The target is a beta-lactamase-related domain-containing protein from Pseudomonadota.

Target sequence: MLRMLLSGLLLLTAGCTATTSLAQHRDAAAAYLRATGAPGVVIGWSEGDGHPRVAAAGTASLATGAPVDRRTIFHMASVTKPLVAAAILQLAERGRLDLDASPTRYLPYFRLADPRFARVTIRQMLNHTSGLPDVEDYEWEHPQTSDAALERWVRGLAGLKLVNDPGAAVQYSNLAYDVLGDVVAKASGMPFERYVRRHVLAPLGMRHSTLLLSEVDRRHLAAPHMPEGGQVRVSAVFPYNRVHAGSSTLYADAPDMLRWARHWAAAPGRGGPRLLSDAGIAAMLRPSAAIDRADRAQWRPAIGLGWFLLTVEGRAIAFHMGQDVGFTTGMMVEPGTGRAVVAMSNIATEEAGERMFDLCLTTMAAMQAPPPATRSGPYSGR

Starting minibinder sequence: MSSLELMRFLKEEAKKKAKEKGVSEEEFEKGYKQNQEAFFILIFQYIDSDEEIREILKKFEKS

Computed backbone of the complex, before any changes:
């Protein structure tokens, strides 16, 4: 009788602790919705090699009323870019490309009106120092759907100019990453999205993820939403175009994004699939841009290869944010610890972007947070 | 202090620095809005020394 009572008490205590932790992240999700007007949000986190955890709030589509849950697939936007960088590094490790070569070695048709384009390197495209301009019109209303989309689009760049000398400054370029998508295709000898599926997604068990909208289970796809006249509505524009596959077209759920994030957060010597050598992983996660100072400010970001780097209170974080019409996303990893956060929402505003970064960082911090004020009470006399 | 409050403080300081370099507030806000996924690159485009970062962080801590 006493052992049954103690076992019952232990089960209740464990249940309360688990519920409180999940309830805290559900509250953070709900606060995001209130602050941004987003119809729905998903937060995924991993505290180590343990089970992935997911909190969801709100609605995948205001048109259908479908709830957001762990199976909901989001347009990941620029969170795609780390995957493109991993694909480039894989091909480099296999001797299929050189990071210090011009993209013209792989794309003989790549040219701009500006003759300095010939001095751009693949490394400079990865770390945003190429001086390449950004995309002005994504042509969301006229999506390209063929395997030739990236090459056709790259052939169309001839009228553009650089905005800086190659290597002179950090300047974010989606255009650079769309060109890198075509580099992957040509260096691998297969369509870009097929390469990523076979060599990036499949090895990590990301079975609900793809770069092709035609492969997405539409029953789980979140709708894009935008504010219009003071009301949040389903956007008439869906942000998909294969000409922007190198910068924008990852579709994933939270469990799959945590499989991706865990690869980068994993402690050295842990088992599991590896996309790159240890040297390749380390090269992507350390400062690579020439603008980085040795004495980094606490909040000043640095640029890796496909990753943004931040140090907060001595904690090294690699991250990427994403936003396209109707979607805002983010992810953060703490390399060597197994700690990771991913978050996805179906609205795109300045508020949604700022609060997505804060949500990701606050969720990461909560995994190592100091005791709450109530936990100081038992021994403080309050 | 929240990361949101610090990020917004850094944005306003970067906008002041941009104006000193001949970039209007409208032009800065357009770039910030168009590049939400890389907002911090746009901030540090105009706060370009470790000395400036340290001074701005001191201001934030006093506010």
């Amino acid at each position: 009788m006493l052992r049954m009572l103690l076992s019952g008490l232990l089960l209740l205590t464990a249940g309360c602790t688990a519920t409180t932790s999940l309830a805290q992240h559900r509250d953070a999700a709900a606060a995001y919705l209130r602050a941004t007007g987003a119809p729905g949000v998903v937060i995924g986190w991993s505290e180590g090699d343990g089970h992935p955890r997911v909190a969801a709030a709100g609605t995948a589509s205001l048109a259908t009323g479908a709830p957001v849950d762990r199976r909901t697939i989001f347009h990941m936007a620029s969170v795609t870019k780390p995957l493109v960088a991993a694909a480039i590094l894989q091909l480099a490790e296999r001797g299929r490309l050189d990071l210090d070569a011009s993209p013209t070695r792989y794309l003989p048709y790549f040219r701009l009106a500006d003759p300095r384009f010939a001095r751009v390197t693949i490394r400079q495209m990865l770390n945003h120092t190429s001086g390449l301009p950004d995309v002005e019109d994504y042509e969301w209303e006229h999506p390209q759907t063929s395997d030739a989309a990236l090459e056709r689009w790259v052939r169309g760049l001839a009228g553009l100019k650089l905005v800086n000398d190659p290597g002179a400054a950090v300047q974010y370029s989606n255009l650079a990453y769309d060109v890198l998508g075509d580099v992957v295709a040509k260096a691998s000898g297969m369509p870009f999205e097929r390469y990523v599926r076979r060599h990036v997604l499949a090895p990590l068990g990301m079975r609900h993820s793809t770069l092709l909208l035609s492969e997405v289970d539409r029953r789980h796809l979140a709708a894009p939403h935008m504010p219009e006249g003071g009301q949040v509505r389903v956007s008439a524009v869906f942000p998909y175009n294969r000409v922007h596959a190198g910068s924008s077209t990852l579709y994933a759920d939270a469990p799959d994004m945590l499989r991706w994030a865990r690869h980068w957060a994993a402690a050295p010597g842990r088992g599991g699939p590896r996309l790159l050598s240890d040297a390749g992983i380390a090269a992507m996660l350390r400062p690579s841009a020439a603008i980085d100072r040795a004495d980094r400010a606490q909040w000043r970001p640095a640029i890796g290869l496909g990753w943004f780097l931040l140090t907060v209170e001595g904690r090294a974080i690699a991250f990427h944010m994403g936003q396209d019409v109707g979607f805002t996303t983010g992810m953060m990893v703490e390399p060597g610890t197994g700690r990771a956060v991913v978050a996805m929402s179906n609205i795109a505003t300045e508020e949604a972007g700022e609060r997505m970064f804060d949500l990701c960082l606050t969720t990461m911090a909560a995994m190592q947070a100091p005791p709450p004020a109530t936990r100081s009470g038992p021994y403080s006399g309050r | 202090m929240s990361s949101l409050e610090l990020m917004r403080f850094l944005k306003e300081e970067a906008k002041k620095k941009a104006k000193e370099k001949g970039v209007s507030e409208e032009e800065f806000e357009k770039g910030y809005k168009q590049n939400q996924e890389a907002f911090f690159i746009l901030i540090f485009q105009y706060i370009d020394s470790d000395e400036e970062i340290r001074e701005i962080l001191k201001k934030f801590e006093k506010s």

Every structure and binding outcome here is a computed prediction, not a measurement.

## Round 1: Position 8

Problem: The binder's R8 forms salt bridges with target E351 and E354, close to R355. What does R to E at position 8 do to binding?

Solution: It weakens predicted binding sharply, so the starting design remains the incumbent. Both bridges vanish, and E8 sits near target E354, probably turning attraction into repulsion.

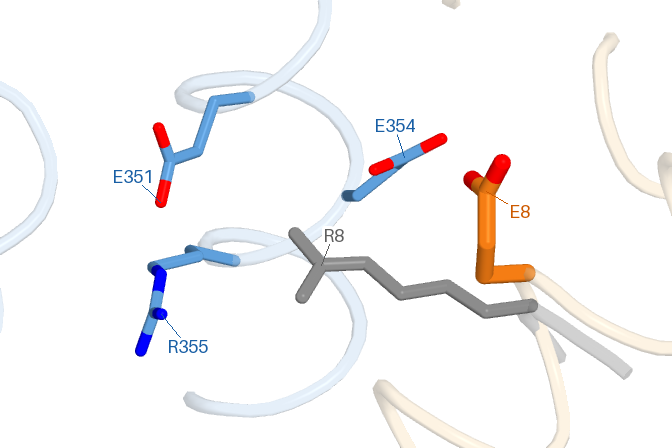
R to E at position 8, with the old side chain gray, the new one orange, and target E351, E354 and R355 blue. Dashes in these pictures mark polar contacts in a single prediction; the text goes by what most predictions agree on, which may be fewer bonds.

## Round 2: Positions 8 and 40

Problem: Binder R8 pairs with target E351 and E354, while F40 rests against target P301, F308 and F319. Do R to K at position 8 and F to Y at position 40 improve binding?

Solution: No, predicted binding is far worse. The binder shifts, and K8 only grazes target E354. Y40 loses target F308 and hydrogen-bonds to the L309 backbone. Either mutation could be responsible, but keeping the positive charge does not preserve the bridges here.

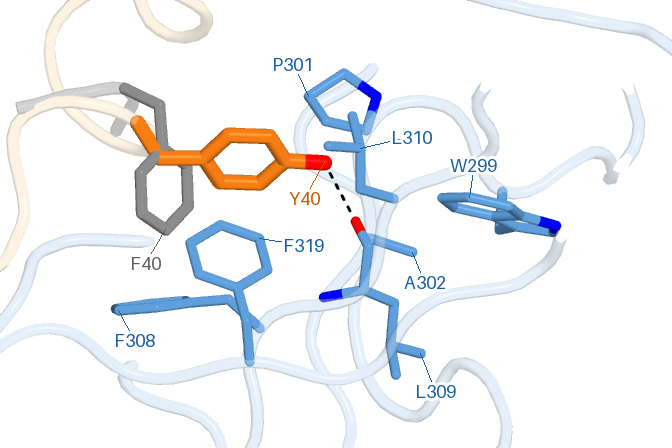
F to Y at position 40, with target P301, F308, L309 and F319.

## Round 3: Position 41

Problem: Binder I41 touches target V170, Y172 and F308. Would I to Y at position 41 be an upgrade?

Solution: No, the prediction is more of a wash, and I41 stays. Y41 trades target Y172 for packing and a backbone hydrogen bond at P301. Binder E37 loses its hydrogen bond to Y172, so gains and losses may cancel.

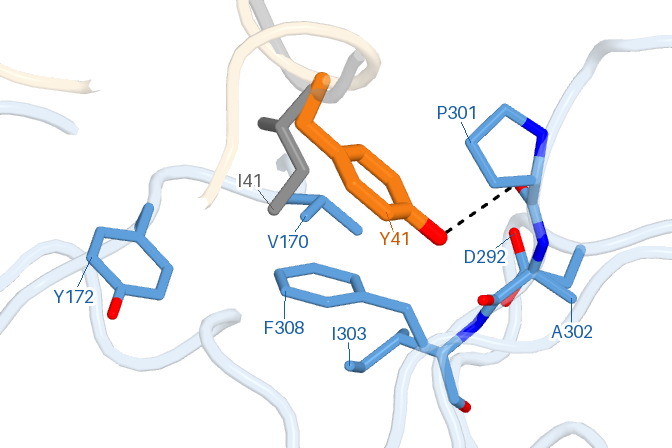
I to Y at position 41, with target V170, Y172, P301 and F308.

## Round 4: Position 49

Problem: S49, in a binder loop, only brushes target R300. What's the verdict on S to D at position 49?

Solution: Favorable: predicted binding is stronger, and this becomes the incumbent. D49 still hardly reaches R300, but binder F40 gains target W299 and F357, and the F44 backbone hydrogen-bonds to R300. A negative charge may suit this arginine-rich target loop, though D49's own contacts don't explain the gain.

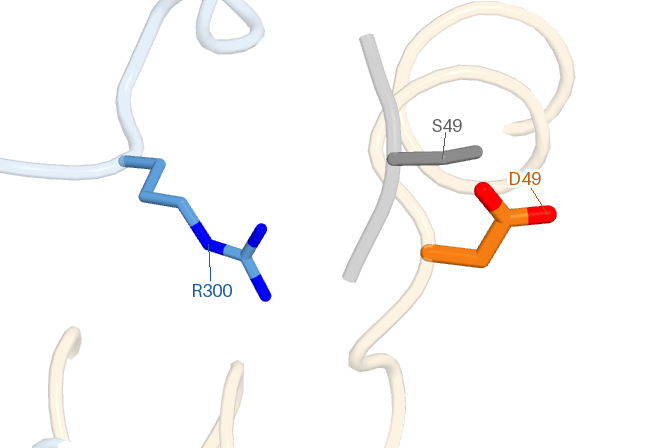
S to D at position 49, with target R300.

## Round 5: Position 53

Problem: I53, in the binder's fourth helix, leans on target A297. Is complex formation favored or disfavored by I to T at position 53?

Solution: Disfavored, in the prediction. T53 makes no lasting target contact, and binder D50 loses contacts with target R296 and A297. Smaller, more polar threonine probably holds this helix against the loop less well.

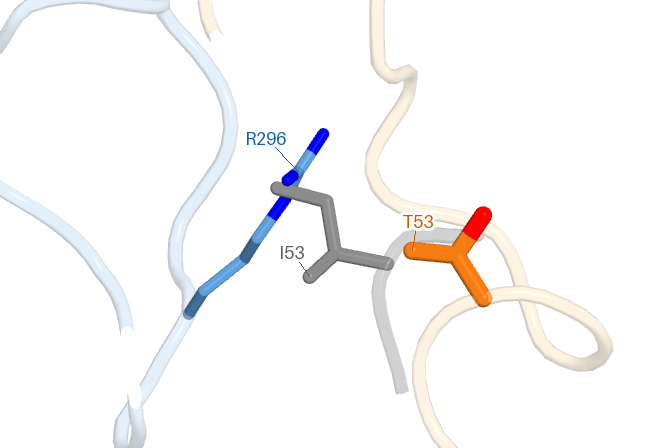
I to T at position 53, with target R296 and the old binder overlaid on the new pose.

## Round 6: Positions 2 and 38

Problem: In the binder's loops, S2 grazes target D358 and A38 touches target Y172. Do S to N at position 2 and A to I at position 38 weaken the interaction?

Solution: No, the modelled interaction tightens, and both mutations join D49 in the incumbent. N2 has no stable target contact, while I38 reaches target F308 as well as Y172. Better hydrophobic filling beside these rings is plausible, but neither mutation is tested alone.

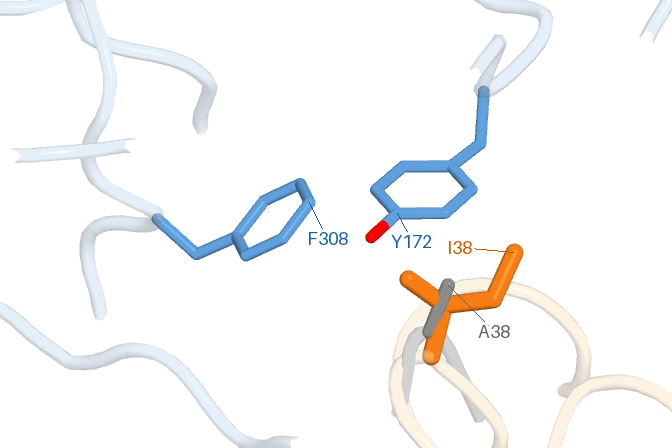
A to I at position 38, with target Y172 and F308.

## Round 7: Positions 3 and 44

Problem: Binder S3 hydrogen-bonds to target D358, and F44 lies against target W299, R300 and P301. What do S to P at position 3 and F to W at position 44 do to binding?

Solution: They greatly weaken predicted binding. P3 touches target W299, L361 and T362 but gives up the hydrogen bond. W44 keeps the old partners and bonds to the W299 backbone. These contacts don't reveal which mutation hurts.

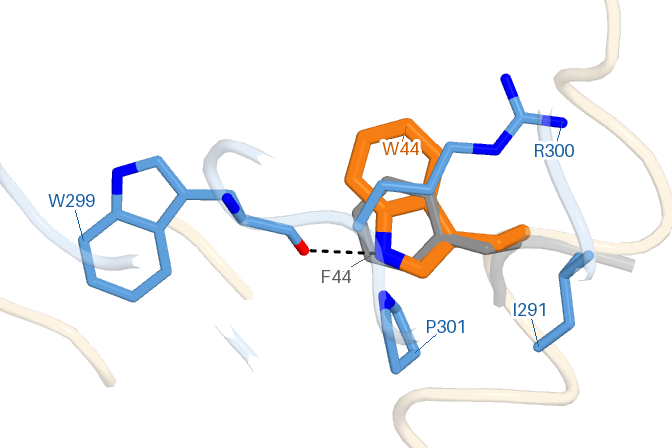
F to W at position 44, with target I291, W299, R300 and P301.

## Round 8: Position 44

Problem: F44, in the binder's third helix, nestles against target W299, R300 and P301. Does F to W at position 44 alone improve binding?

Solution: No, computed binding is far worse. The binder shifts, and W44 leaves those partners for target V170, I291 and I303. The larger ring probably fits poorly where phenylalanine sits.

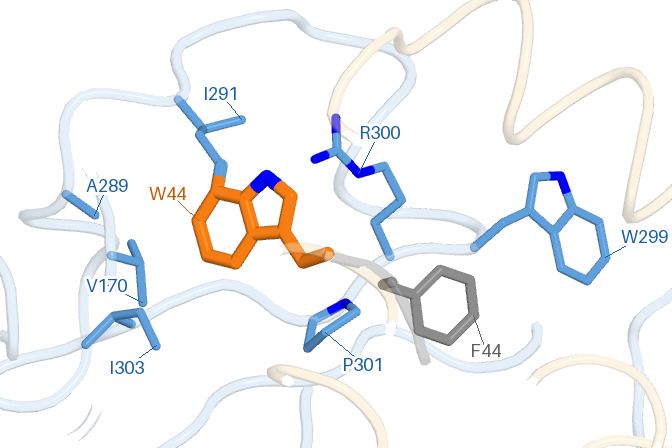
F to W at position 44, with target V170, I291, W299, P301 and I303.

## Round 9: Positions 40 and 44

Problem: Binder F40 touches target W299, P301 and F357, next to F44 on target residues 299 to 301. Suppose we combine F to L at position 40 with F to W at position 44. Is that an upgrade?

Solution: No, a large predicted downgrade. L40 keeps target P301 and F357, W44 meets V170 and R300, and neither touches W299. Given round 8, tryptophan could account for the drop.

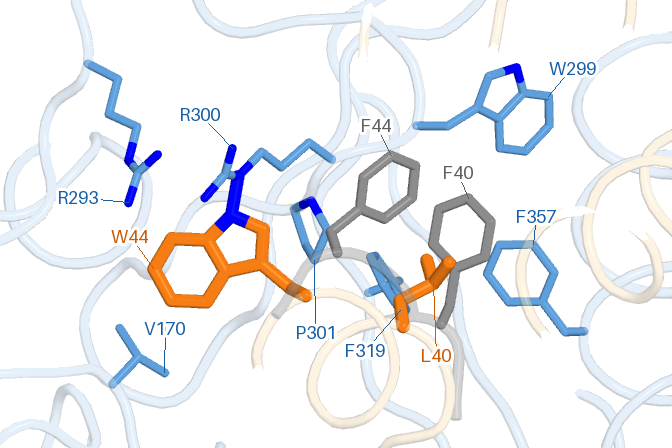
F to L at position 40 and F to W at position 44, with target V170, W299, R300, P301 and F357.

## Round 10: Positions 4 and 11

Problem: In the binder's first helix, L4 rests on target E354, R355 and D358, and K11 forms a salt bridge with target E350. What's the verdict on L to H at position 4 with K to H at position 11?

Solution: Unfavorable: much weaker predicted binding. The pose changes, with H4 hydrogen-bonding to target E354 and R355 and H11 scarcely reaching E350. Mostly neutral histidine is probably a poor substitute for lysine, though either mutation may contribute.

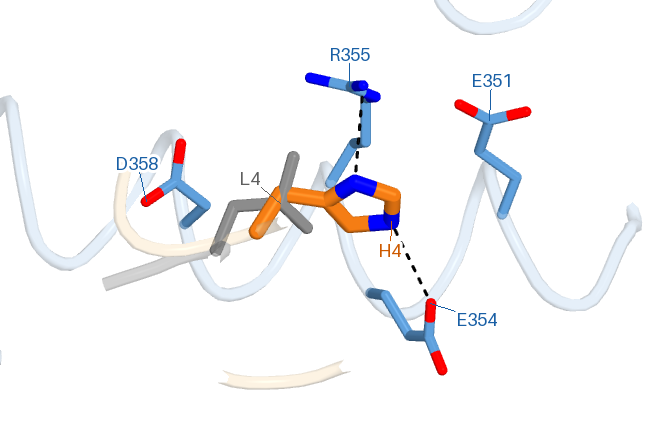
L to H at position 4, with target E351, E354, R355 and D358.

## Round 11: Position 37

Problem: Binder loop residue E37 sits against target S78, Y172 and G322. Is complex formation favored or disfavored by E to D at position 37?

Solution: Neither; the prediction is about the same, and E37 stays. D37 keeps those partners and adds hydrogen bonds to S78 and Y172. This site seems to accept either acid.

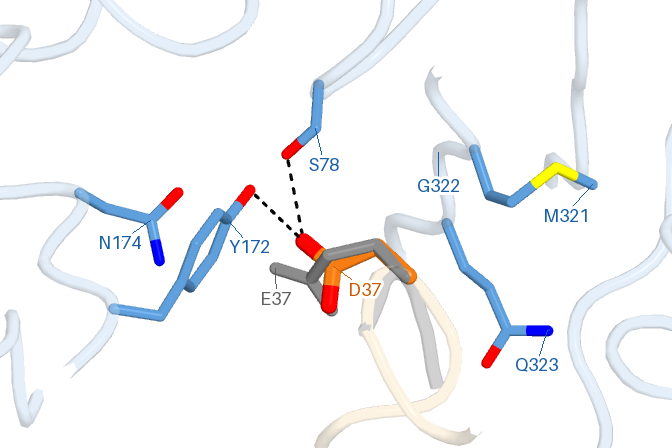
E to D at position 37, with target S78, Y172 and G322.

## Round 12: Positions 36 and 44

Problem: Binder Q36 touches target Q323 and E350 and hydrogen-bonds to the E354 backbone, while F44 covers target residues 299 to 301. Do Q to Y at position 36 and F to D at position 44 weaken the interaction?

Solution: Yes, the predicted interaction weakens greatly. The binder moves, Y36 meets target Q323 and G353 without the hydrogen bond, and D44 forms a salt bridge with target R300. Lost aromatic packing is a likely cost, though the mutations' effects can't be separated.

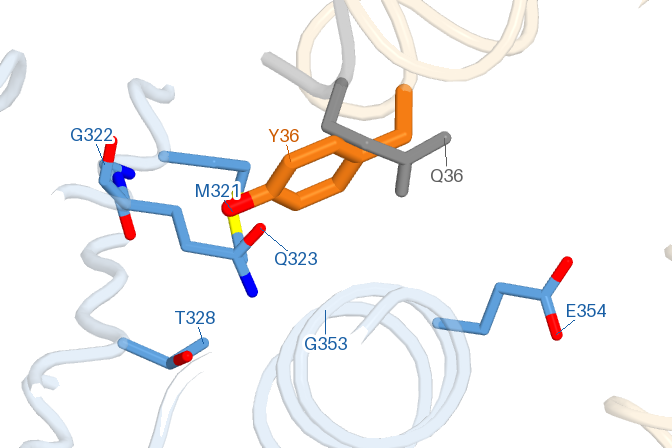
Q to Y at position 36, with target Q323, G353 and E354 and the old binder overlaid on the new pose.

## Round 13: Position 3

Problem: S3 hydrogen-bonds to target D358 from the start of the binder's first helix. What does S to P at position 3 do alone?

Solution: It weakens predicted binding. P3 again touches target W299, L361 and T362, but proline has no hydroxyl, and the added packing apparently cannot repay the lost hydrogen bond.

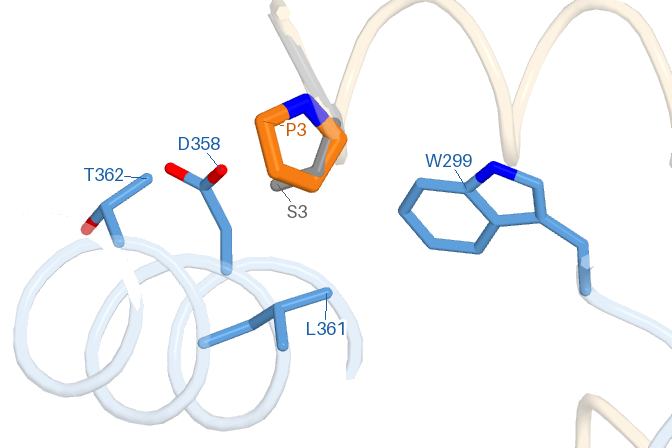
S to P at position 3, with target W299, D358, L361 and T362.

## Round 14: Positions 37 and 40

Problem: Binder E37 contacts target S78, Y172 and G322, and F40 contacts target W299, P301 and F357. Do E to D at position 37 and F to L at position 40 improve binding?

Solution: No, the predicted effect is roughly neutral, and the incumbent stands. D37 hydrogen-bonds to target S78 and Y172, while L40 retains P301 and F357. Leucine seems to supply enough hydrophobic contact, which points to tryptophan as the trouble in round 9.

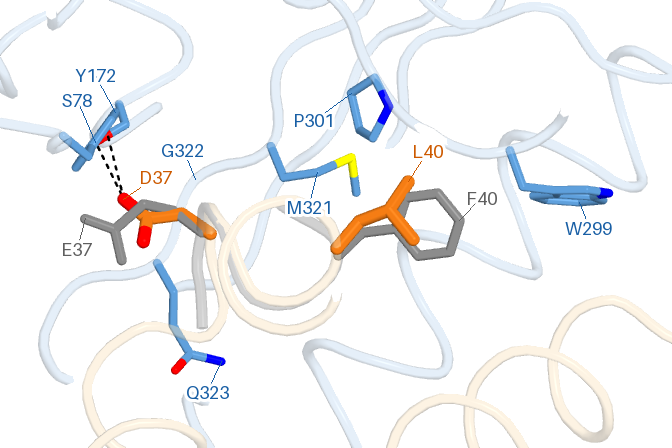
E to D at position 37 and F to L at position 40, with target S78, Y172, W299 and P301.

## Round 15: Position 7

Problem: Binder M7 lies against target F357 and D358. Would M to L at position 7 be an upgrade?

Solution: No, it's a predicted wash, so M7 stays. L7 loses target D358 but keeps F357, perhaps the contact that matters more.

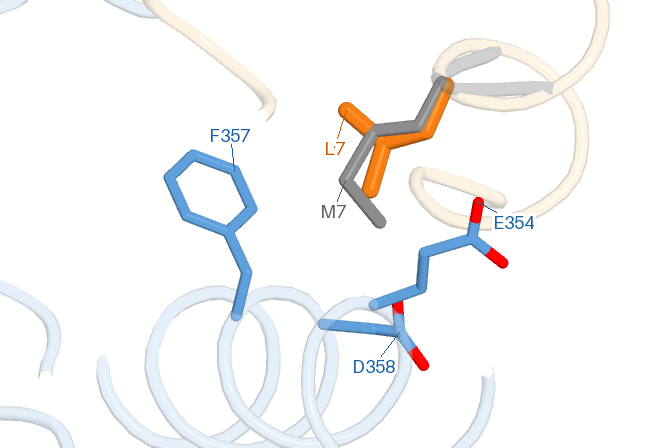
M to L at position 7, with target E354, F357 and D358.

## What this target wants

The best design comes from round 6. It carries S to N at position 2, A to I at position 38 and S to D at position 49, and is predicted to bind better than the start, with a confidently modelled interface.

Final sequence: MNSLELMRFLKEEAKKKAKEKGVSEEEFEKGYKQNQEIFFILIFQYIDDDEEIREILKKFEKS

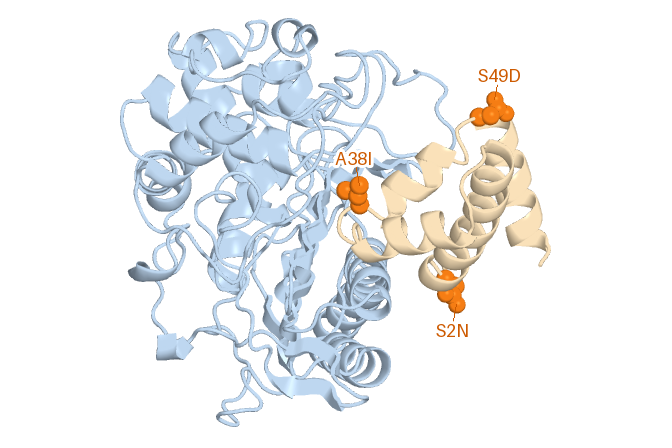
The final complex, with the target pale blue, the binder pale orange and the mutated side chains as orange spheres.

Along the target's acidic helix, the predictions favor arginine at binder position 8 and a hydrogen-bonding serine at 3. Binder L4, K11 and Q36 also look worth keeping, though they change only in paired mutations.

Around target W299, P301, F308 and F357, they favor hydrophobic side chains, especially phenylalanine at binder position 44. Leucine appears tolerated at 7 and 40, as does tyrosine at 41. Isoleucine is favored at 53 and, together with N2, at 38. Aspartate suits 49, and either acid serves at 37.

The predictions argue against glutamate at 8, proline at 3, tryptophan at 44 and threonine at 53. A new hydrogen bond or salt bridge is no guarantee of improvement, particularly when existing packing is lost.